Biochemist: The target is a FeoA-like domain-containing protein from Eubacteriales, a family associated with ferrous iron transport. The site spans helices, strands and a loop, and the binder is a nanobody.

Target sequence: MYYAKDGQQYIVTQAPQVGILKSLGIVENAVIQKQLTYRMGGPVLLRIDSCEIAIGKDFAEKIMVRG

Starting nanobody: QVQLVETGGGLVQAGGSLRLSCATSGFTIDSYEDGWYRQAPGKERELVASIYDDGSTEYADSVKGRFTISRDNAKNTISLEMNSLKPDDTAVYYCNIRLDENIMLLNWGQGTQVTVSS

How do they meet?

Structural biologist: The structures and binding effects here are all predicted rather than measured. Numbering is sequential along each chain, with no antibody scheme. The nanobody's CDR3 runs beside the target's strand from Cys51 to Ile55 and reaches its helical residues Ile20, Leu24 and Phe59. Each design makes swaps in the baseline, the best nanobody so far.

Biochemist: Take I103F+L106N, both in CDR3. What do the old residues touch?

Structural biologist: Ile103 nestles among the target's Ile20, Leu24, Ile53, Ile55 and Phe59. Leu106 lies against target Leu45 and Glu52 through Ala54, with a backbone hydrogen bond to Glu52. The predicted effect is negative, and no reliable pose emerges. Phenylalanine may crowd its patch, while asparagine may be too polar to replace leucine.

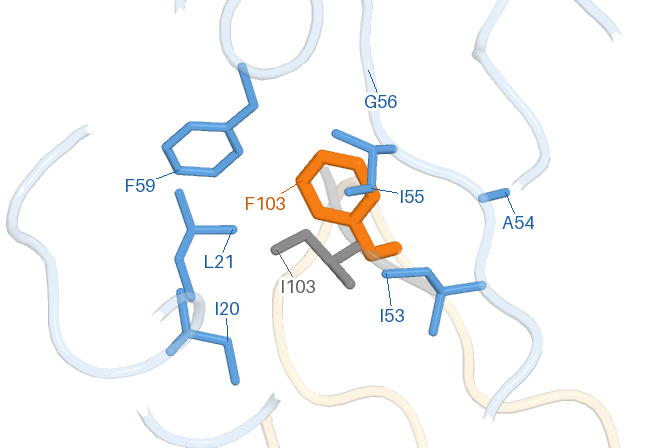
I103F, old side chain gray and new orange, overlaid on the baseline pose with target residues including Ile20, Ile53 and Phe59 in blue. The close-ups each come from a single predicted structure, whose polar contacts are dashed; a bond that most other predictions lack is treated as absent in the text.

Biochemist: And I29S+M104I+L106N?

Structural biologist: Besides Leu106, this changes CDR1's Ile29, which touches the target's Ile20 and Ser23, and Met104, whose backbone pairs with target Ala54. It has a negative predicted effect, with the placement uncertain. Losing hydrophobic surface at 29 and 106 could be responsible.

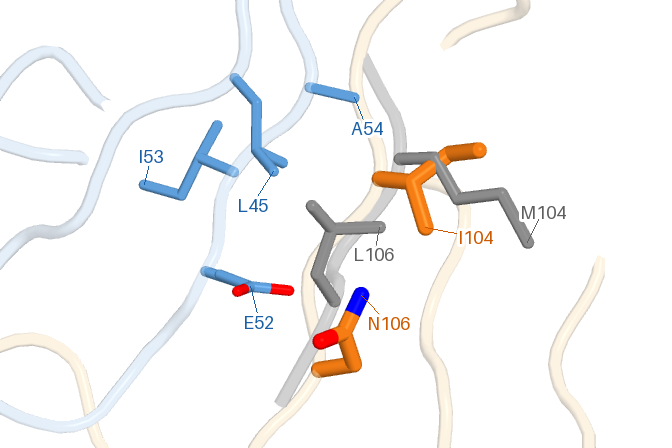
L106N and M104I beside the target's Leu45 and Glu52 through Ala54.

Biochemist: What about D100S+N102R+L105M in CDR3?

Structural biologist: Asp100 grazes the target's Phe59, and Leu105 its Glu52 and Ile53. Asn102 leans on Phe59 and pairs backbones with target Gly56. The effect is predicted to be negative. Without a dependable pose, the contacts can't say why.

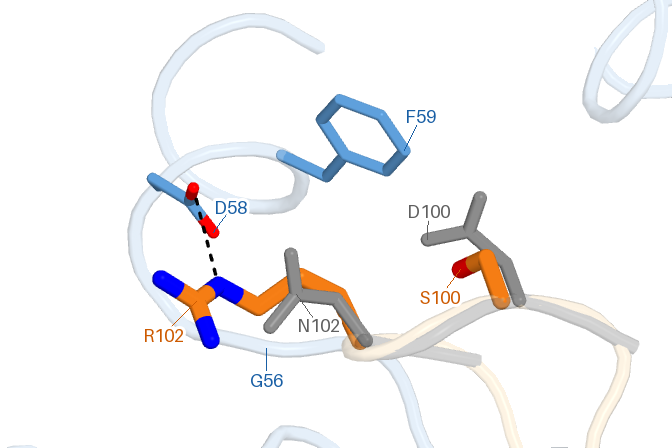
N102R and D100S near the target's Gly56, Asp58 and Phe59.

Biochemist: How does E58D+M104Q fare?

Structural biologist: Glu58, in CDR2, has no lasting contact, and Met104 makes that backbone bond to the target's Ala54. Here the predicted effect is positive, so this becomes the baseline. Gln104 keeps the bond, Asp58 stays clear of the target, and the nanobody's Asn107 stops resting on target Cys51. None of that explains the gain.

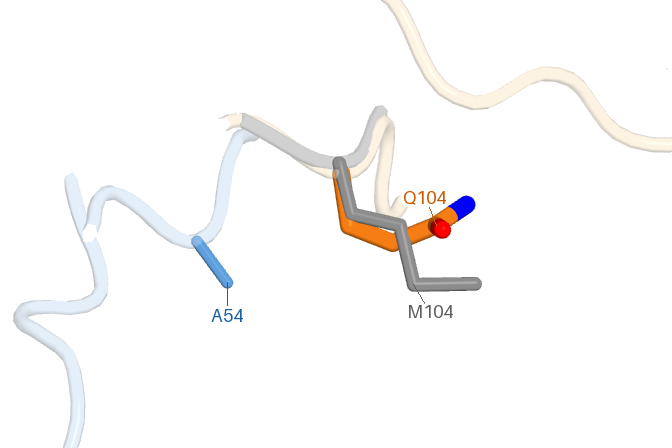
M104Q beside the target's Ala54.

Biochemist: What happens with D100T+L106V?

Structural biologist: Asp100 brushes the target's Ile20 and Phe59, while Leu106 covers target Leu45 and the neighboring strand. The predicted effect is strongly negative, leaving no trustworthy pose. Valine is hydrophobic but shorter, so it may not reach where leucine does.

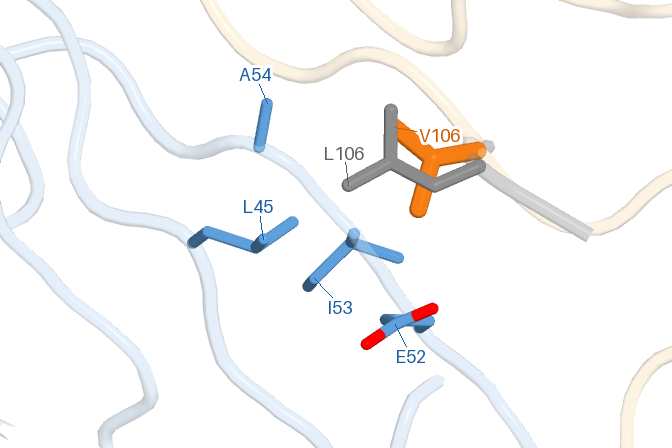
L106V with the target's Leu45, Glu52, Ile53 and Ala54.

Biochemist: And N102G+L106F?

Structural biologist: Asn102 meets the target's Gly56 and Phe59, and Leu106 occupies the same patch by target Leu45. A large negative effect is predicted, and the nanobody has no convincing placement. Glycine could loosen the loop, or the aromatic ring could be too bulky.

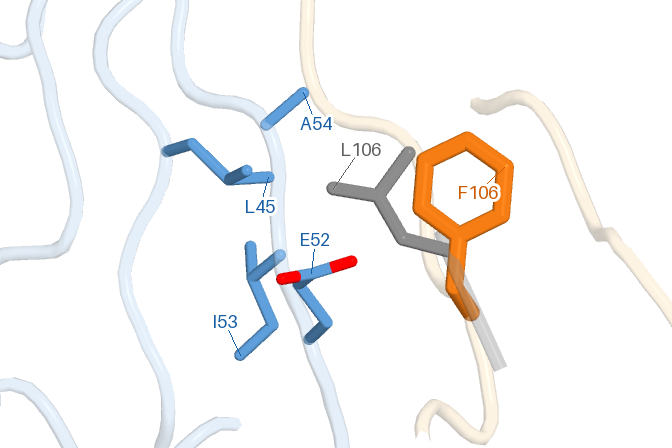
L106F by the target's Leu45 and Glu52 through Ala54.

Biochemist: Suppose neighbors change together, in L105V+L106G+N107Y.

Structural biologist: Leu105 skims the target's Cys51 through Ile53, Leu106 lies against that strand, and Asn107 hydrogen-bonds to the backbone of target Ser50 and Glu52. The predicted effect is negative by a wide margin, with the pose unresolved. Removing both the leucine side chain at 106 and the asparagine's amide plausibly undermines the hold on the strand.

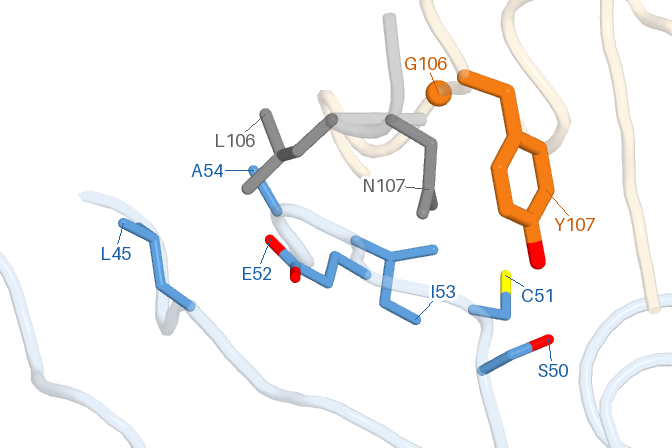
L106G and N107Y overlaid on the baseline pose, with the target's Leu45 and Ser50 through Ala54.

Biochemist: What of I103V+L105I?

Structural biologist: Ile103 fills the hydrophobic patch around the target's Ile20, Leu24 and Phe59, whereas Leu105 only skims the strand. Conservative as they look, their predicted effect is sharply negative, and no credible pose appears. Less bulk at 103 or branching near the backbone at 105 might matter, but I can't separate them.

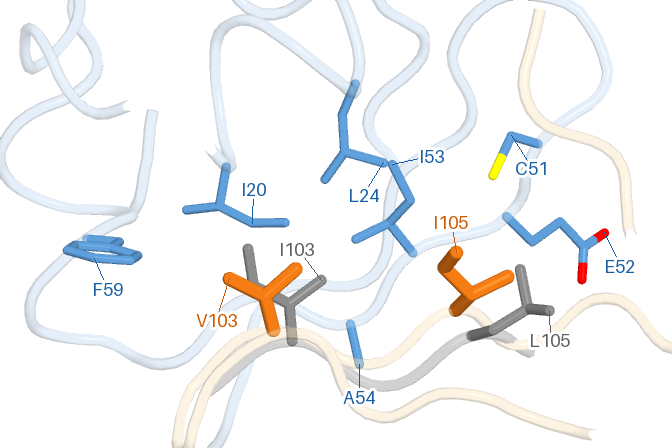
I103V and L105I with the target's Ile20, Leu24, Phe59 and Cys51 through Ala54.

Biochemist: How about I29F+D54S+E101R, one swap in each CDR?

Structural biologist: Ile29 touches the target's Ile20, while Asp54 and Glu101 make no persistent contact. The predicted effect comes out positive, giving a new baseline. Phe29 reaches target Ser23 as well as Ile20, and Ser54 and Arg101 remain off the interface. The larger ring may cover the helix better, though the altered charge could also contribute.

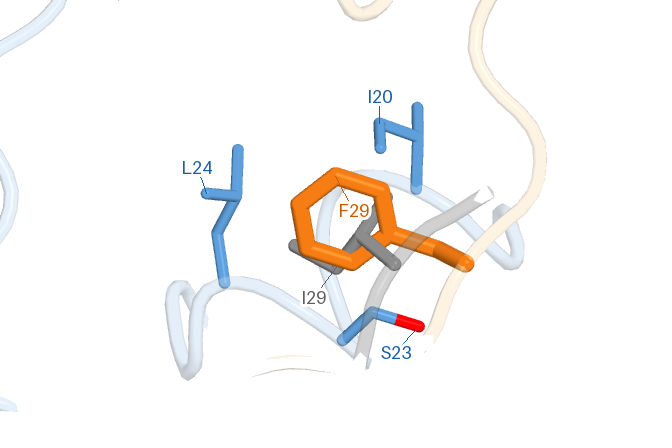
I29F beside the target's Ile20, Ser23 and Leu24.

Biochemist: And E33Y+R98I?

Structural biologist: Neither Glu33 in CDR1 nor Arg98 in CDR3 has a stable contact with the target. Together the swaps have a positive predicted effect and are carried forward. The nanobody shifts: Tyr33 settles against the target's Tyr38, Gly42 and Pro43, and Ile98 against its Tyr38 and Ala54. Framework Tyr37 now touches target Leu36 and Tyr38, hydrogen-bonding to the latter. Meanwhile, the nanobody's Val2 leaves target Ser50 and Cys51, and Phe29 leaves target Ile20. Replacing charged side chains with aromatic and aliphatic ones probably lets this face close around the target's Tyr38.

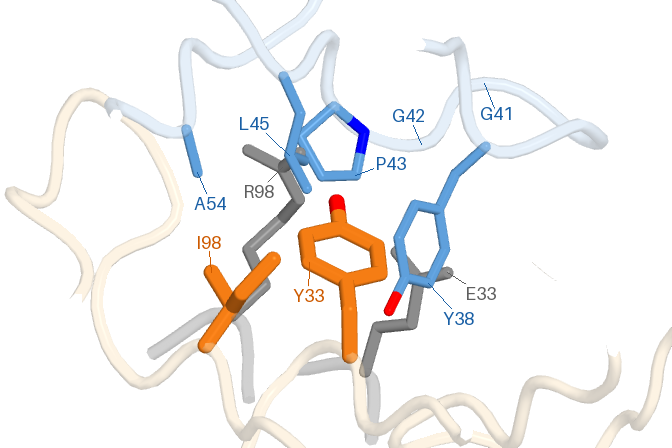
E33Y and R98I, with the two nanobodies superimposed, near the target's Tyr38, Gly42, Pro43 and Ala54.

Biochemist: What does S56N+I103V+Q104E do?

Structural biologist: Ser56, in CDR2, grazes the target's Met40. Ile103 now touches target Ile20, Leu21 and Phe59, and Gln104 pairs with target Ala54. The predicted effect is about neutral, so the baseline stays. The replacements keep those contacts, and the nanobody's Lys64 no longer sits near the like-charged target Arg39. Valine thus seems tolerable at 103 in this setting, and the bond at 104 needs no particular side-chain atom.

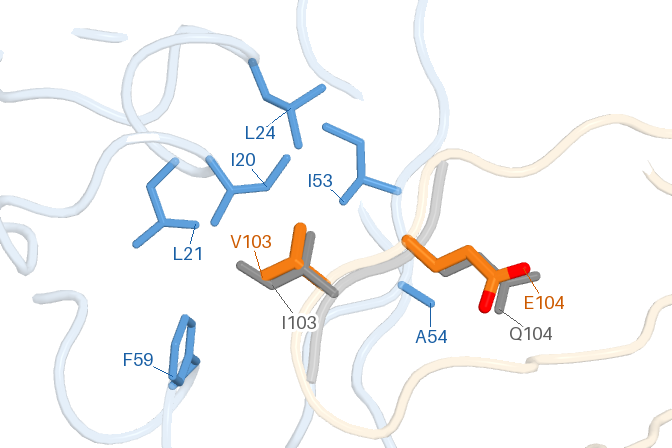
I103V and Q104E with target residues including Ile20, Leu21, Ala54 and Phe59.

Biochemist: And I103L+L106K?

Structural biologist: Ile103 sits against the target's helices, and Leu106 against its Leu45 and adjacent strand. This time the predicted effect is heavily negative, with no dependable placement. Lysine might seem a partner for the target's Glu52, but putting a charge on a largely hydrophobic patch is probably costly. Leu103 may share the blame.

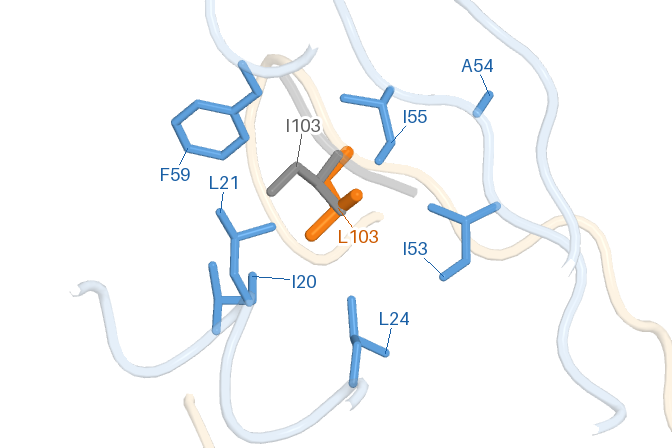
I103L among target residues including Ile20, Leu21, Leu24 and Phe59.

Biochemist: What about Y33R+G35R+I103T?

Structural biologist: Tyr33 rests on the target's Tyr38, Gly42 and Pro43, Gly35 in CDR1 brushes that same Tyr38, and Ile103 meets the helices. A strongly negative effect is predicted, and the pose is uncertain. The arginines may crowd the target's tyrosine, while threonine brings a hydroxyl into hydrophobic surroundings.

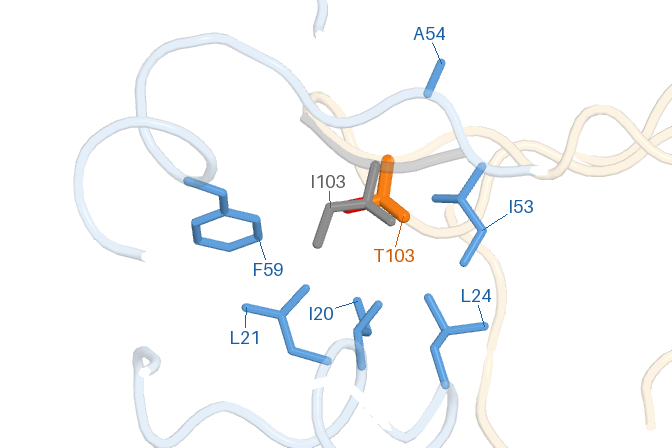
I103T with the target's Ile20, Leu21, Ile53 and Phe59 among its neighbors.

Biochemist: And Y33R+Y52N?

Structural biologist: Tyr33 covers the target's Tyr38, Gly42 and Pro43. Tyr52, in CDR2, lies against target Tyr38 and Met40 and hydrogen-bonds to the backbone of target Arg39. The predicted effect is steeply negative. Neither replacement holds a contact, and the nanobody moves. Its Tyr37 loses target Leu36 and Tyr38, while its Val2 and Phe29 regain their earlier partners. The rings appear to help hold the shifted orientation.

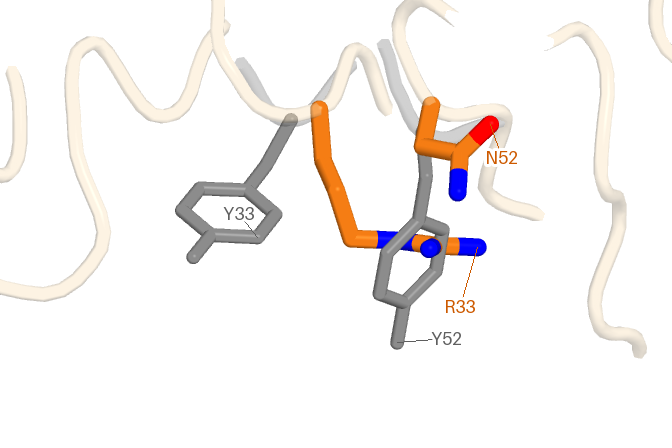
Y33R and Y52N in superimposed nanobodies, with no target residue near enough to draw.

Biochemist: How does S50T+I103L compare?

Structural biologist: The nanobody's Ser50, in CDR2, touches the target's Tyr38, and Ile103 touches target Ile20, Leu21 and Phe59. The predicted effect is negative, and large. Thr50 keeps its contact, and Leu103 even adds target Leu24 and Ile53. However, the nanobody's Tyr37 no longer rests against target Tyr38, nor its Asp58 against target Arg39 and Met40. Either swap might nudge that face out of its close fit.

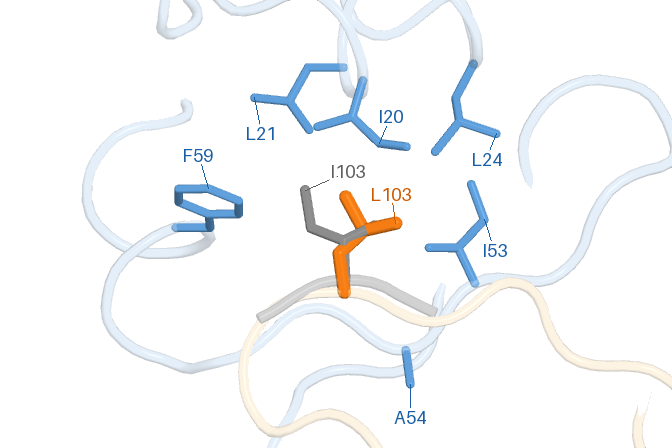
I103L with target residues including Ile20, Leu24, Ile53 and Phe59.

Biochemist: What about S56T+L106I?

Structural biologist: Ser56 has a glancing contact with the target's Met40, and Leu106 sits on target Leu45 and Glu52 through Ala54. Prediction gives a large negative effect. Yet Ile106 keeps leucine's partners and backbone bond, and Thr56 meets Met40 more fully, though the nanobody's Asp58 stops leaning on target Arg39. The contacts hardly explain so large a drop, but side-chain shape at 106 may matter.

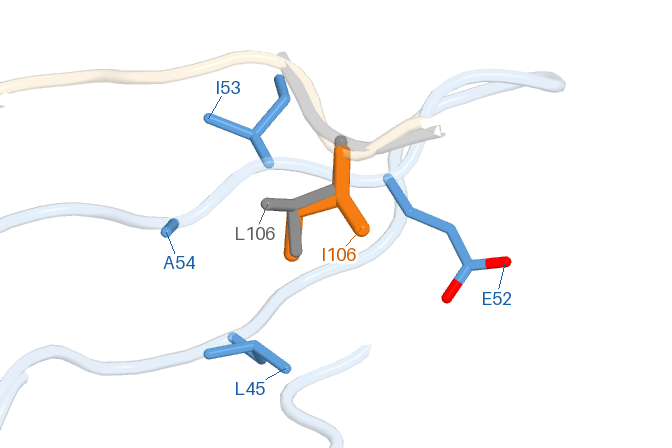
L106I against the target's Leu45, Glu52, Ile53 and Ala54.

Biochemist: And Y33I+Y52F+D58S?

Structural biologist: Both tyrosines touch the target's Tyr38 and its adjoining loop. The nanobody's Asp58 lies against target Arg39 and Met40, forming a salt bridge with the arginine. The effect is predicted to be strongly negative. None of the new residues keeps a contact. The pose moves, parting the nanobody's Tyr37 from target Leu36 and Tyr38 and bringing its Leu99 onto target Ile20. Hydrophobicity alone seems insufficient, since the ring at 33, the hydroxyl at 52 and the charge at 58 could each be needed.

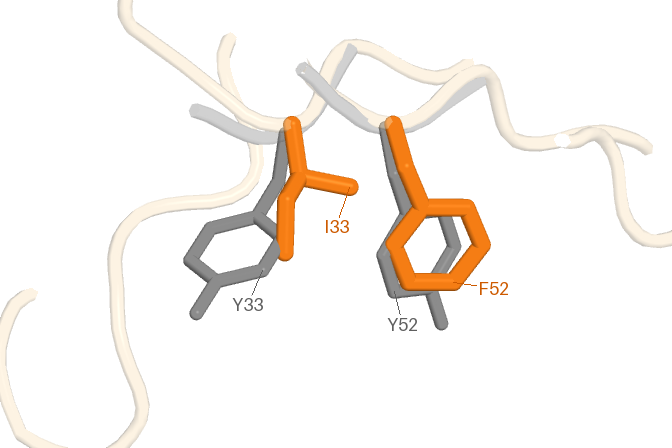
Y33I and Y52F in superimposed nanobodies, where no target residue lies within drawing range.

Biochemist: What happens with D30S+Q104G?

Structural biologist: Asp30, in CDR1, makes no regular contact, and Gln104 pairs backbones with the target's Ala54. The predicted effect is negative, and substantially so. Gly104 retains the bond and Ser30 stays off the target, so the contacts offer no explanation. Glycine's flexibility may make the paired strand costlier to hold in shape.

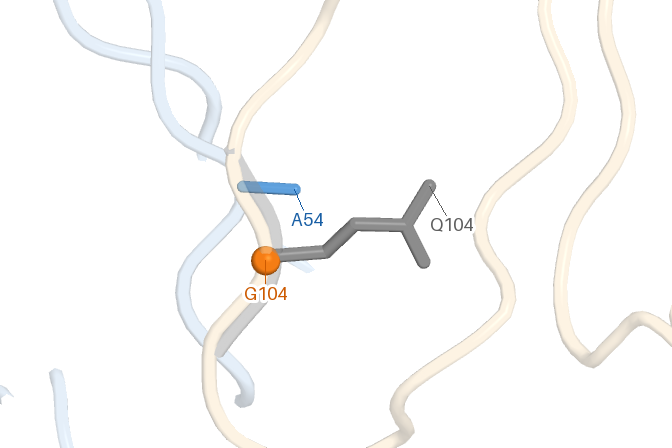
Q104G next to the target's Ala54.

Biochemist: Which design is best overall?

Structural biologist: The one combining E58D+M104Q, I29F+D54S+E101R and E33Y+R98I. Its predicted effect relative to the start is strongly positive, and its interface is modelled with confidence.

Its sequence: QVQLVETGGGLVQAGGSLRLSCATSGFTFDSYYDGWYRQAPGKERELVASIYDSGSTDYADSVKGRFTISRDNAKNTISLEMNSLKPDDTAVYYCNIILDRNIQLLNWGQGTQVTVSS

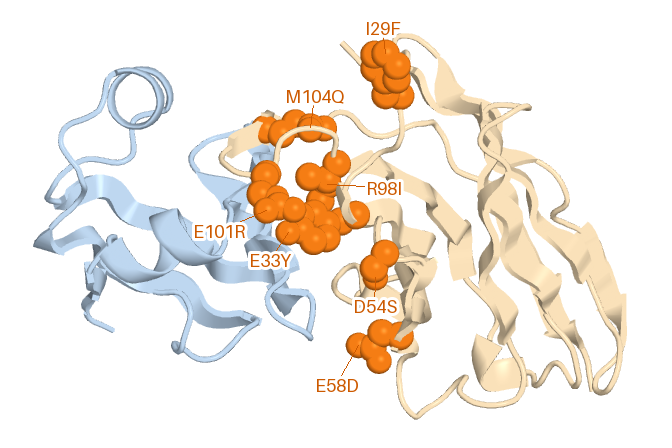
The whole complex, with the target pale blue, the nanobody pale orange and side chains that differ from the start as orange spheres.

Biochemist: So what does this target want from a binder?

Structural biologist: The predictions favor a grip on two regions. In one, the nanobody's positions 102, 104 and 106 pair backbones with the target's Gly56, Ala54 and Glu52. They favor leucine at 106, a compact branched hydrophobe at 103, and asparagine at 102. Position 103 suits isoleucine, or valine in some settings, and 104 accepts glutamine or glutamate. Framework Arg45 and Trp108 add a salt bridge and a hydrogen bond to target Glu52.

In the other, the target's Tyr38 is surrounded by the nanobody's Tyr33, Tyr37, Leu47, Ser50, Tyr52 and Ile98, with an acid at 58 facing target Arg39. There the predictions favor aromatic rings and uncharged, close-fitting neighbors.

They argue against replacing Leu106, even with isoleucine, against bulky or polar residues at 103, against glycine in the paired stretch, and against losing the tyrosines at 33 and 52. Every swap comes with others, so these preferences for single positions remain inferences.